Engineer: The target is a bacterial DUF859 family phage minor structural protein, possibly just one domain of it.

Target sequence: MQQYQLTDNNGCGKLIKQDFNTMKETGTWWINGSSQNNPFSGTWGMLEVFRPNPGSHERIQRFTTSTGYMAVRENGFDNNWRPWRYLVQQSKSTNNSDYVALLKSESTPTPWQNAILQNGWNHHRDYGGVQFSKTFDGVVCFKGTCKGGKIARESIIL

Starting minibinder, 74 residues: RRNLIEWGGRTFEIRVRLRRLSDDDDGRGYAVVTFRDDDDDRLVARVSVRDFLRDDDDASVRFDEVSARLLRRR

Folding the sequences together gives this model.
Amino acid sequence: MQQYQLTDNNGCGKLIKQDFNTMKETGTWWINGSSQNNPFSGTWGMLEVFRPNPGSHERIQRFTTSTGYMAVRENGFDNNWRPWRYLVQQSKSTNNSDYVALLKSESTPTPWQNAILQNGWNHHRDYGGVQFSKTFDGVVCFKGTCKGGKIARESIIL
Amino acid sequence: RRNLIEWGGRTFEIRVRLRRLSDDDDGRGYAVVTFRDDDDDRLVARVSVRDFLRDDDDASVRFDEVSARLLRRR
Repeated sequence: MQQYQLTDNNGCGKLIKQDFNTMKETGTWWINGSSQNNPFSGTWGMLEVFRPNPGSHERIQRFTTSTGYMAVRENGFDNNWRPWRYLVQQSKSTNNSDYVALLKSESTPTPWQNAILQNGWNHHRDYGGVQFSKTFDGVVCFKGTCKGGKIARESIIL
Repeated sequence: RRNLIEWGGRTFEIRVRLRRLSDDDDGRGYAVVTFRDDDDDRLVARVSVRDFLRDDDDASVRFDEVSARLLRRR
């Protein structure tokens, strides 16, 4: 059985500038940033192409930038490339810098809601009543004016 | 009737107390914001509010874009 050469004689990916859509033979390539259909336009990186079935148009492409970002796509039986799928990355800091995947609904701020006031406090008609909302990251914001409540050292407004 | 918000699958009740800087009626103070949930976790923030408006017999308090963070981990 003959071997298929994946690298040059120095073990390096073959340097090439070529449209990714035309790269359908198994191999590894060092890609110039100006190649067409690069998932990270303008970036240098390594392209890997896998030909899993000799009798079909199926192909798998994986591209890794020189800075470590990755994307994957496949060519289907219909000989059409599917859209690139990008790998989500998290960054860390030495102190904190945590990333959390949130559902879209959890990341949407709530609408402004009218506060329910007590102890004689009423919404101020002329300056807008008291309202609150929640930001996507768990901060509750308040705005507006209330009047007429009990004036004491400590007064419960809501 | 309650002032409620949802965060992280939990429901919190908002409470706000006005505290005065002086026993005199000088119209300045700050708000203490409390968030309470069923697990007795309590998130407390202290925020400044604008000075009270006193035009006549009525006193008023303005929340001028004040905020309190709803923290859960302590």

Where does it sit?

Analyst: Along the target's strands and loops from about Val130 to Leu158, plus nearby Ile116 and Trp121, mainly using its own first, second and fifth strands. Every structure and outcome here comes from computer prediction, not from measurement.

Engineer: What is the expected binding outcome of Trp7→Gln/Asp51→Val/Ser60→Thr in the binder?

Analyst: Probably improved binding, so this becomes the current lead. Trp7 lies against target Lys134, Asp137 and Gly138, whereas Gln7 hydrogen-bonds to Lys134 and the Phe136 backbone. An amide plausibly suits that polar turn. Position 51 stays off the target, and Thr60 only grazes target Lys147, where serine packed. No mutation can take sole credit.

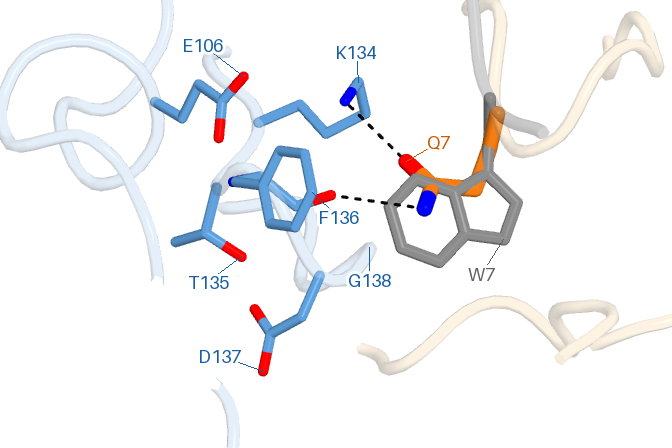
Trp7→Gln near target Lys134, Phe136 and Gly138, with the old side chain gray, the new one orange and target residues blue. Here and below, any dashes link polar atoms that lie close in one sampled model; a bond that most other predictions lack is treated as absent in the text.

Engineer: Can the Asn3→Gly/Glu65→Asn variant out-bind the current lead?

Analyst: No, it is predicted to fall far short, with no reliable bound structure. In the lead, Asn3 hydrogen-bonds to the target's Ile116 backbone and rests against Phe132 and Leu158, while Glu65 makes only glancing contact. Glycine removes a side chain and may loosen the first strand, but either mutation could be responsible.

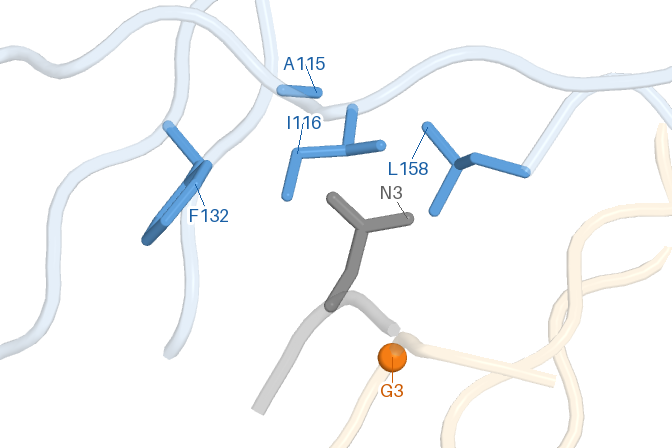
Asn3→Gly beside target Ile116, Phe132 and Leu158.

Engineer: Give a verdict on Leu70→Glu: tighter, looser, or same binding?

Analyst: About the same, as modelled, so the lead stays. Glu70 keeps the backbone hydrogen bond to target Gly138 and trades leucine's contact with Val140 for a salt bridge to Lys134. Binder Gln7 also loses its bond to target Phe136, so gains and losses may cancel.

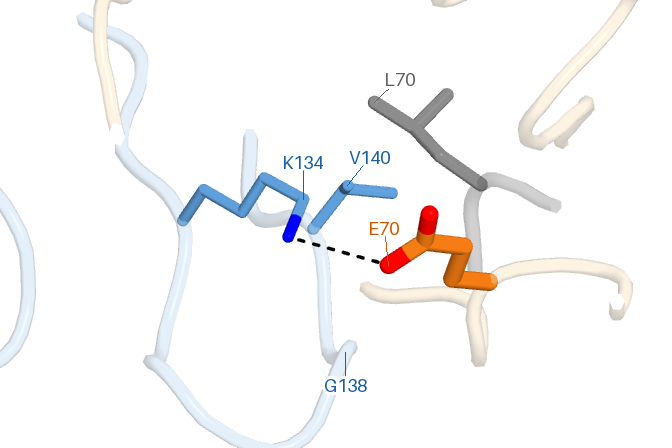
Leu70→Glu near target Lys134, Gly138 and Val140.

Engineer: What do you expect from Asn3→Val/Arg15→Leu/Thr60→Val?

Analyst: Probably diminished binding. Val3 still meets target Phe132 and Leu158 but lacks the amide to bond with Ile116, a plausible cost. Position 15 remains marginal, Val60 settles against target His124, and binder Asp58 loses a salt bridge to target Lys147.

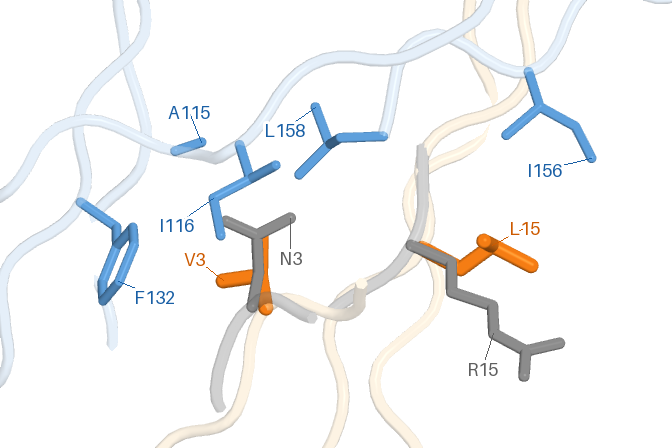
Asn3→Val and Arg15→Leu near target Ile116, Phe132, Ile156 and Leu158.

Engineer: Can Arg62→Met beat the lead?

Analyst: Yes, it is predicted to, and it becomes the current lead. This fifth-strand side chain shifts from target Thr145 to Tyr127, and binder Val33 regains contact with target Phe142. Methionine's flexible, nonpolar chain probably fits well against the tyrosine ring.

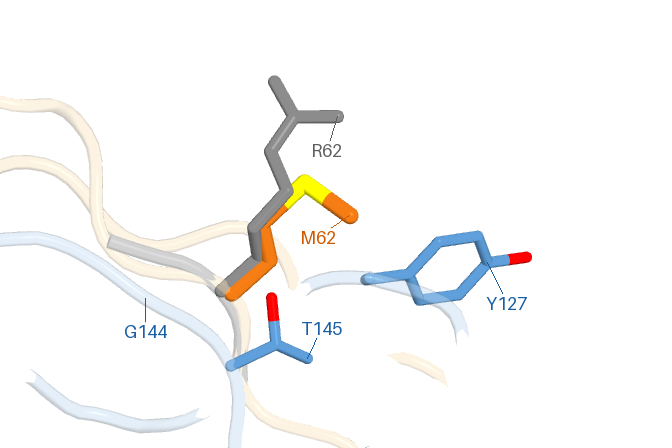
Arg62→Met near target Tyr127 and Thr145.

Engineer: Tighter, looser or the same for Gln7→Arg/Asp58→Tyr/Phe63→Ile?

Analyst: Much looser, by prediction. Arg7 loses glutamine's hydrogen bonds and brings positive charge near target Lys134. Tyr58, in a loop, gives up aspartate's light touch on the target. Ile63 still meets target Phe142 but no longer reaches Val130 or Ile157. Both the polar turn and the hydrophobic patch seem poorly served.

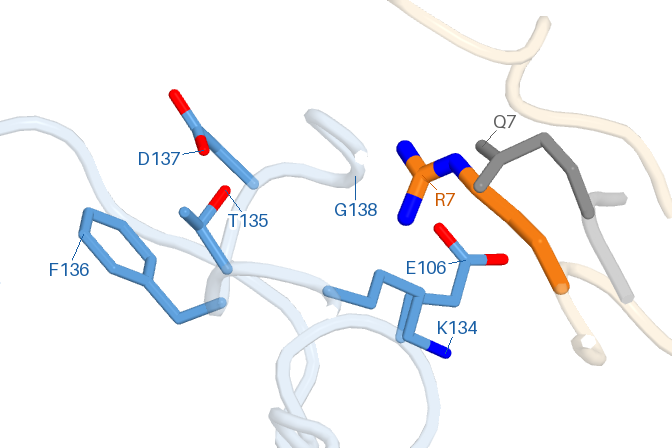
Gln7→Arg near target Lys134, Phe136 and Gly138.

Engineer: What is the expected outcome of Leu70→Gln?

Analyst: Probably weaker binding. Gln70 touches target Gly138 but loses the backbone bond to it and the contact with Val140. Binder Gln7 again lets go of target Phe136. Unlike glutamate, neutral glutamine offers no salt bridge in return, which may explain the difference.

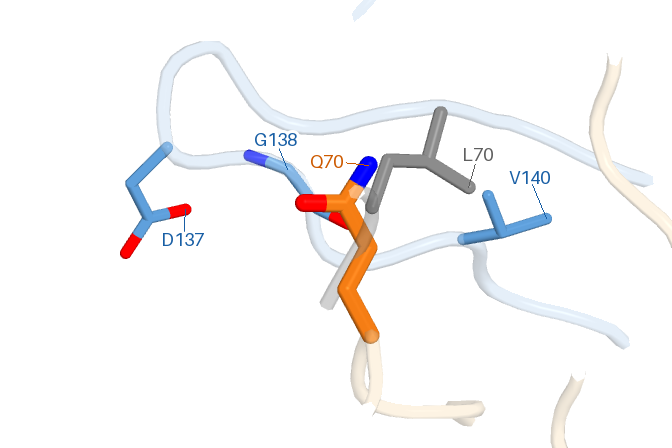
Leu70→Gln near target Gly138 and Val140.

Engineer: Can Ile5→Phe/Thr60→Ser out-bind the lead?

Analyst: No, it falls short in the prediction. On the first strand, Phe5 meets the same target residues as isoleucine: Phe132, Lys134 and Val140. Ser60 returns to target Lys147. The contacts offer no clear reason, though both mutations remove β-branched residues, which generally favor strands.

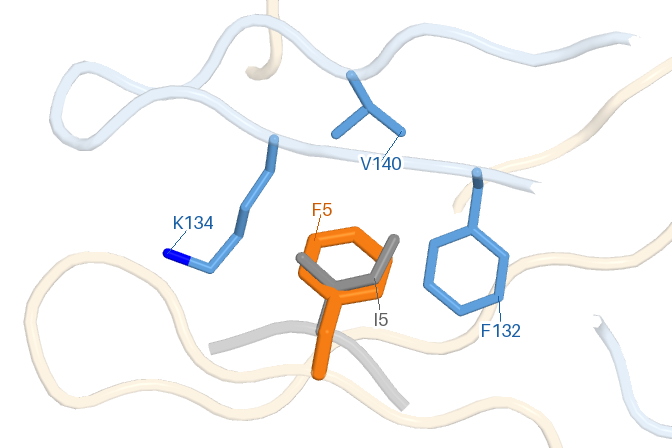
Ile5→Phe against target Phe132, Lys134 and Val140.

Engineer: Your verdict on Ile14→Met/Phe63→Trp?

Analyst: Predicted looser. Met14, on the second strand, keeps target Phe132 but exchanges Phe142 for Leu158. Trp63 retains phenylalanine's partners and adds target Lys143 and Cys146, while binder Met62 leaves target Tyr127. The larger ring may disturb its neighbors, although its effect isn't isolated.

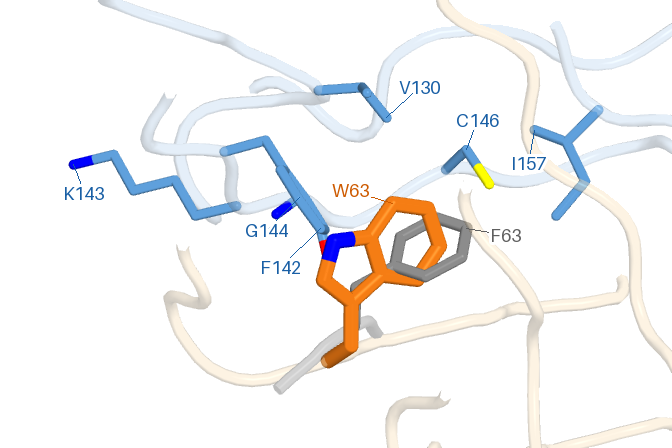
Phe63→Trp among target Val130, Phe142, Cys146 and Ile157.

Engineer: What should Ile5→Gln/Gln7→Glu/Val61→Ile do to binding?

Analyst: Probably diminish it. Polar Gln5 loses isoleucine's contact with target Phe132. Glu7 forms a salt bridge with Lys134 but loses the bonds to the target's Phe136 and Gly138 backbone, for which its carboxylate has no hydrogen to donate. Ile61 meets target Trp121 as valine does, so the first-strand mutations look the likelier cause.

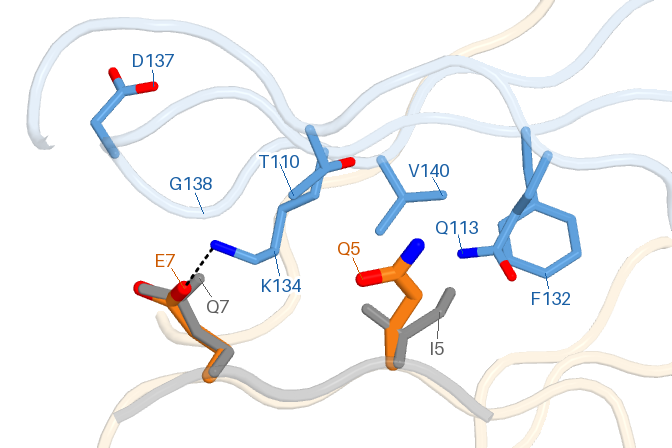
Gln7→Glu and Ile5→Gln near target Phe132, Lys134, Gly138 and Val140.

Engineer: Can Arg20→Pro/Ala59→Asp outdo the lead?

Analyst: Yes, according to the prediction, and both mutations carry into the new lead. Both sit in binder loops. Arg20 has no lasting contact, whereas Pro20 nestles against target Ile151, Ala152 and Arg153. Asp59 keeps alanine's backbone bond to target Gly148 and adds a hydrogen bond to the Ile151 backbone. Together they may steady this target loop from both sides.

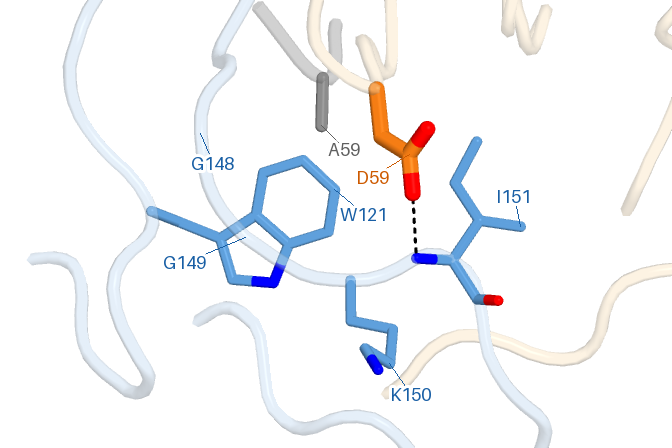
Ala59→Asp beside target Gly148 and Ile151.

Engineer: Tighter, looser or the same for Val16→Tyr/Leu18→Thr/Ser67→Val?

Analyst: Far looser, as computed, and the binder has no dependable placement. In the lead, Val16 packs against target Phe142 and Leu158, and Leu18 against Ile151 and Ile157, while their backbones pair with the target's strand. Tyrosine may be too bulky there, and threonine too short and polar. Ser67 only skims the target, but its mutation can't be cleared.

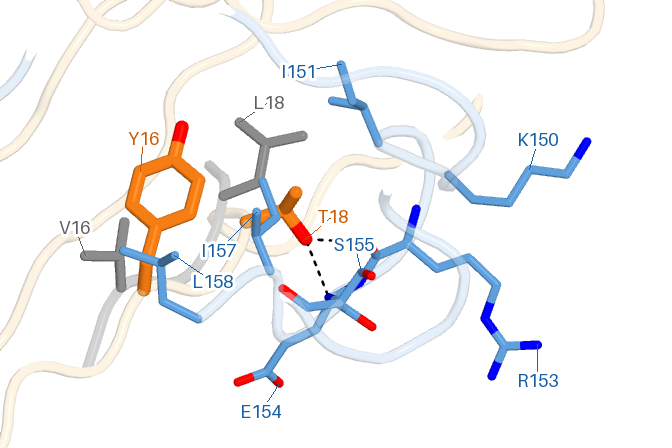
Leu18→Thr and Val16→Tyr near target Ile151, Ser155, Ile157 and Leu158.

Engineer: What is the expected outcome of Arg1→Gln/Glu65→Asn?

Analyst: Probably much weaker binding, again without a credible complex. In the lead, Arg1 merely brushes target Ile116, and Glu65 bonds to target Phe142 through its backbone, so side-chain contacts don't explain this. Both variants carrying Asn65 fare this way. Asparagine's low preference for strands is a possible cause, though the mutation never appears alone.

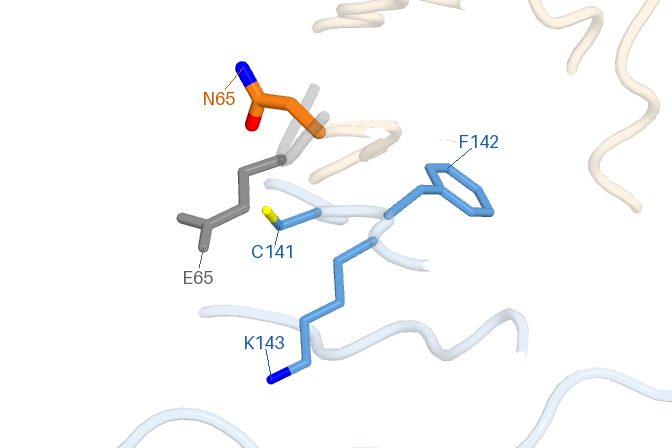
Glu65→Asn near target Cys141, Phe142 and Lys143, with the variant laid onto the earlier design's pose.

Engineer: Can Ile14→Leu/Leu18→Ala/Leu70→Glu out-bind the lead?

Analyst: No, it is predicted to fall well short. Leu14 keeps target Phe132 and Phe142 and adds Leu158. Ala18 still touches target Ile151 and Ile157 but loses packing with Ser155 and the backbone bond to Glu154. Glu70 this time has no stable contact, and binder Gln7 loses its bonds to the target's backbone. Since Glu70 alone tied on an earlier lead, I suspect the smaller side chain at 18.

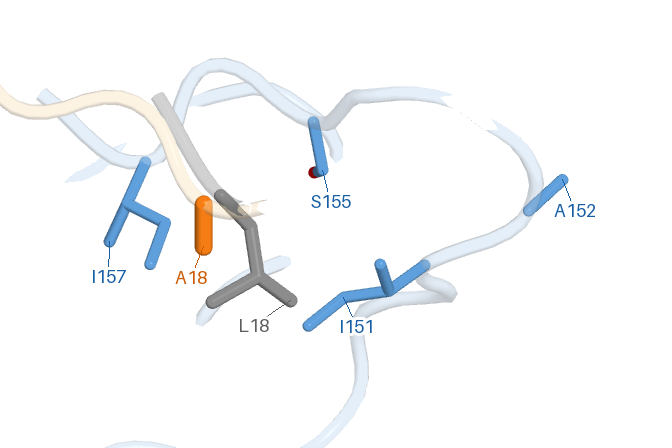
Leu18→Ala near target Ile151, Ser155 and Ile157.

Engineer: And the verdict on Phe12→Tyr?

Analyst: Predicted the same, so it isn't kept. Neither ring at this second-strand position engages the target, which presumably leaves the added hydroxyl little to affect.

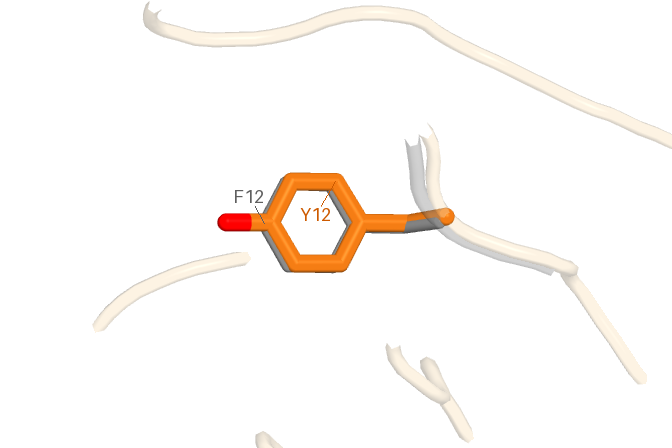
Phe12→Tyr, with no target residue close enough to draw.

Engineer: What do you expect from Phe12→Tyr/Asp56→Ala?

Analyst: Probably unchanged binding, and the lead stands. Neither position 12 nor loop position 56 holds onto the target, before or after. Binder Asp59 loses its bond to the target's Ile151 backbone, which suggests that bond alone isn't decisive.

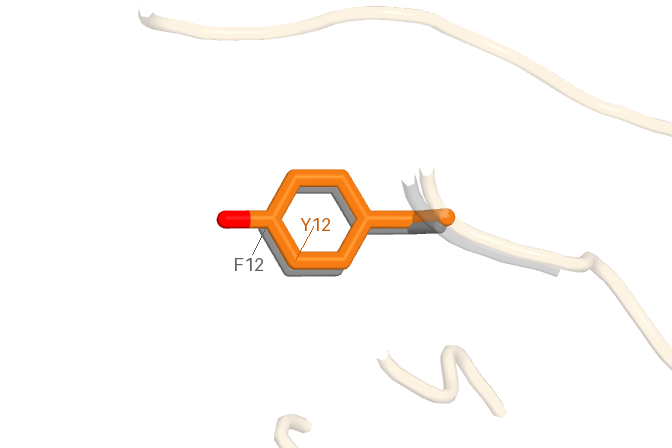
Phe12→Tyr in the variant with Asp56→Ala, with no target residue near enough to show.

Engineer: Which design comes out best overall?

Analyst: The one carrying Trp7→Gln/Arg20→Pro/Asp51→Val/Ala59→Asp/Ser60→Thr/Arg62→Met. It is predicted to bind far better than the start, with a confidently modelled interface.

Final sequence: RRNLIEQGGRTFEIRVRLRPLSDDDDGRGYAVVTFRDDDDDRLVARVSVRVFLRDDDDDTVMFDEVSARLLRRR

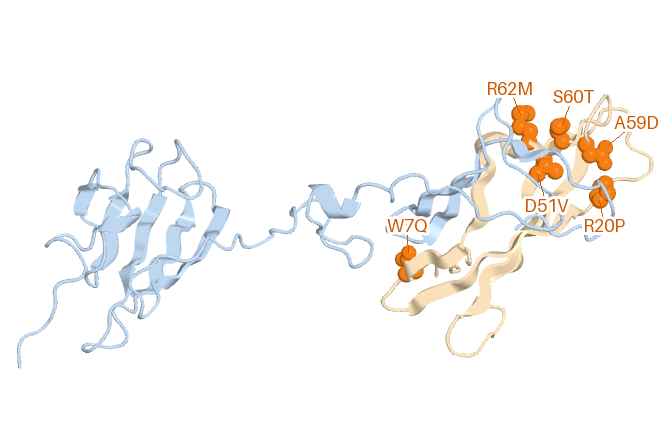
The whole final complex, with the target pale blue, the binder pale orange and side chains that differ from the start as orange spheres.

Engineer: So what does this target want from a binder?

Analyst: The predictions favor strand pairing around a hydrophobic core. Binder positions 16 and 18 pair with the target between Glu154 and Leu158, and positions 59 to 70 run along Gly148 back to Gly138. Ile5, Ile14, Val16, Leu18, Val61 and Phe63 cover the target's Trp121, Phe132, Phe142, Ile151 and Ile157, apparently best at about those sizes.

At the edges, they favor amides at binder positions 3 and 7 that bond to the target's backbone, and Pro20 with Asp59 beside target Ile151. Methionine at 62 is the only gain shown by a lone mutation, although its Tyr127 contact doesn't persist in the final model. Position 70 does best with leucine, or glutamate when it reaches target Lys134, while 12 and 56 tolerate the changes tried.

The predictions argue against glutamine at 70. More tentatively, because these mutations come in groups, they disfavor resizing the core residues or making them polar, removing the amide at 3, putting a charge at 7, and placing asparagine at 65.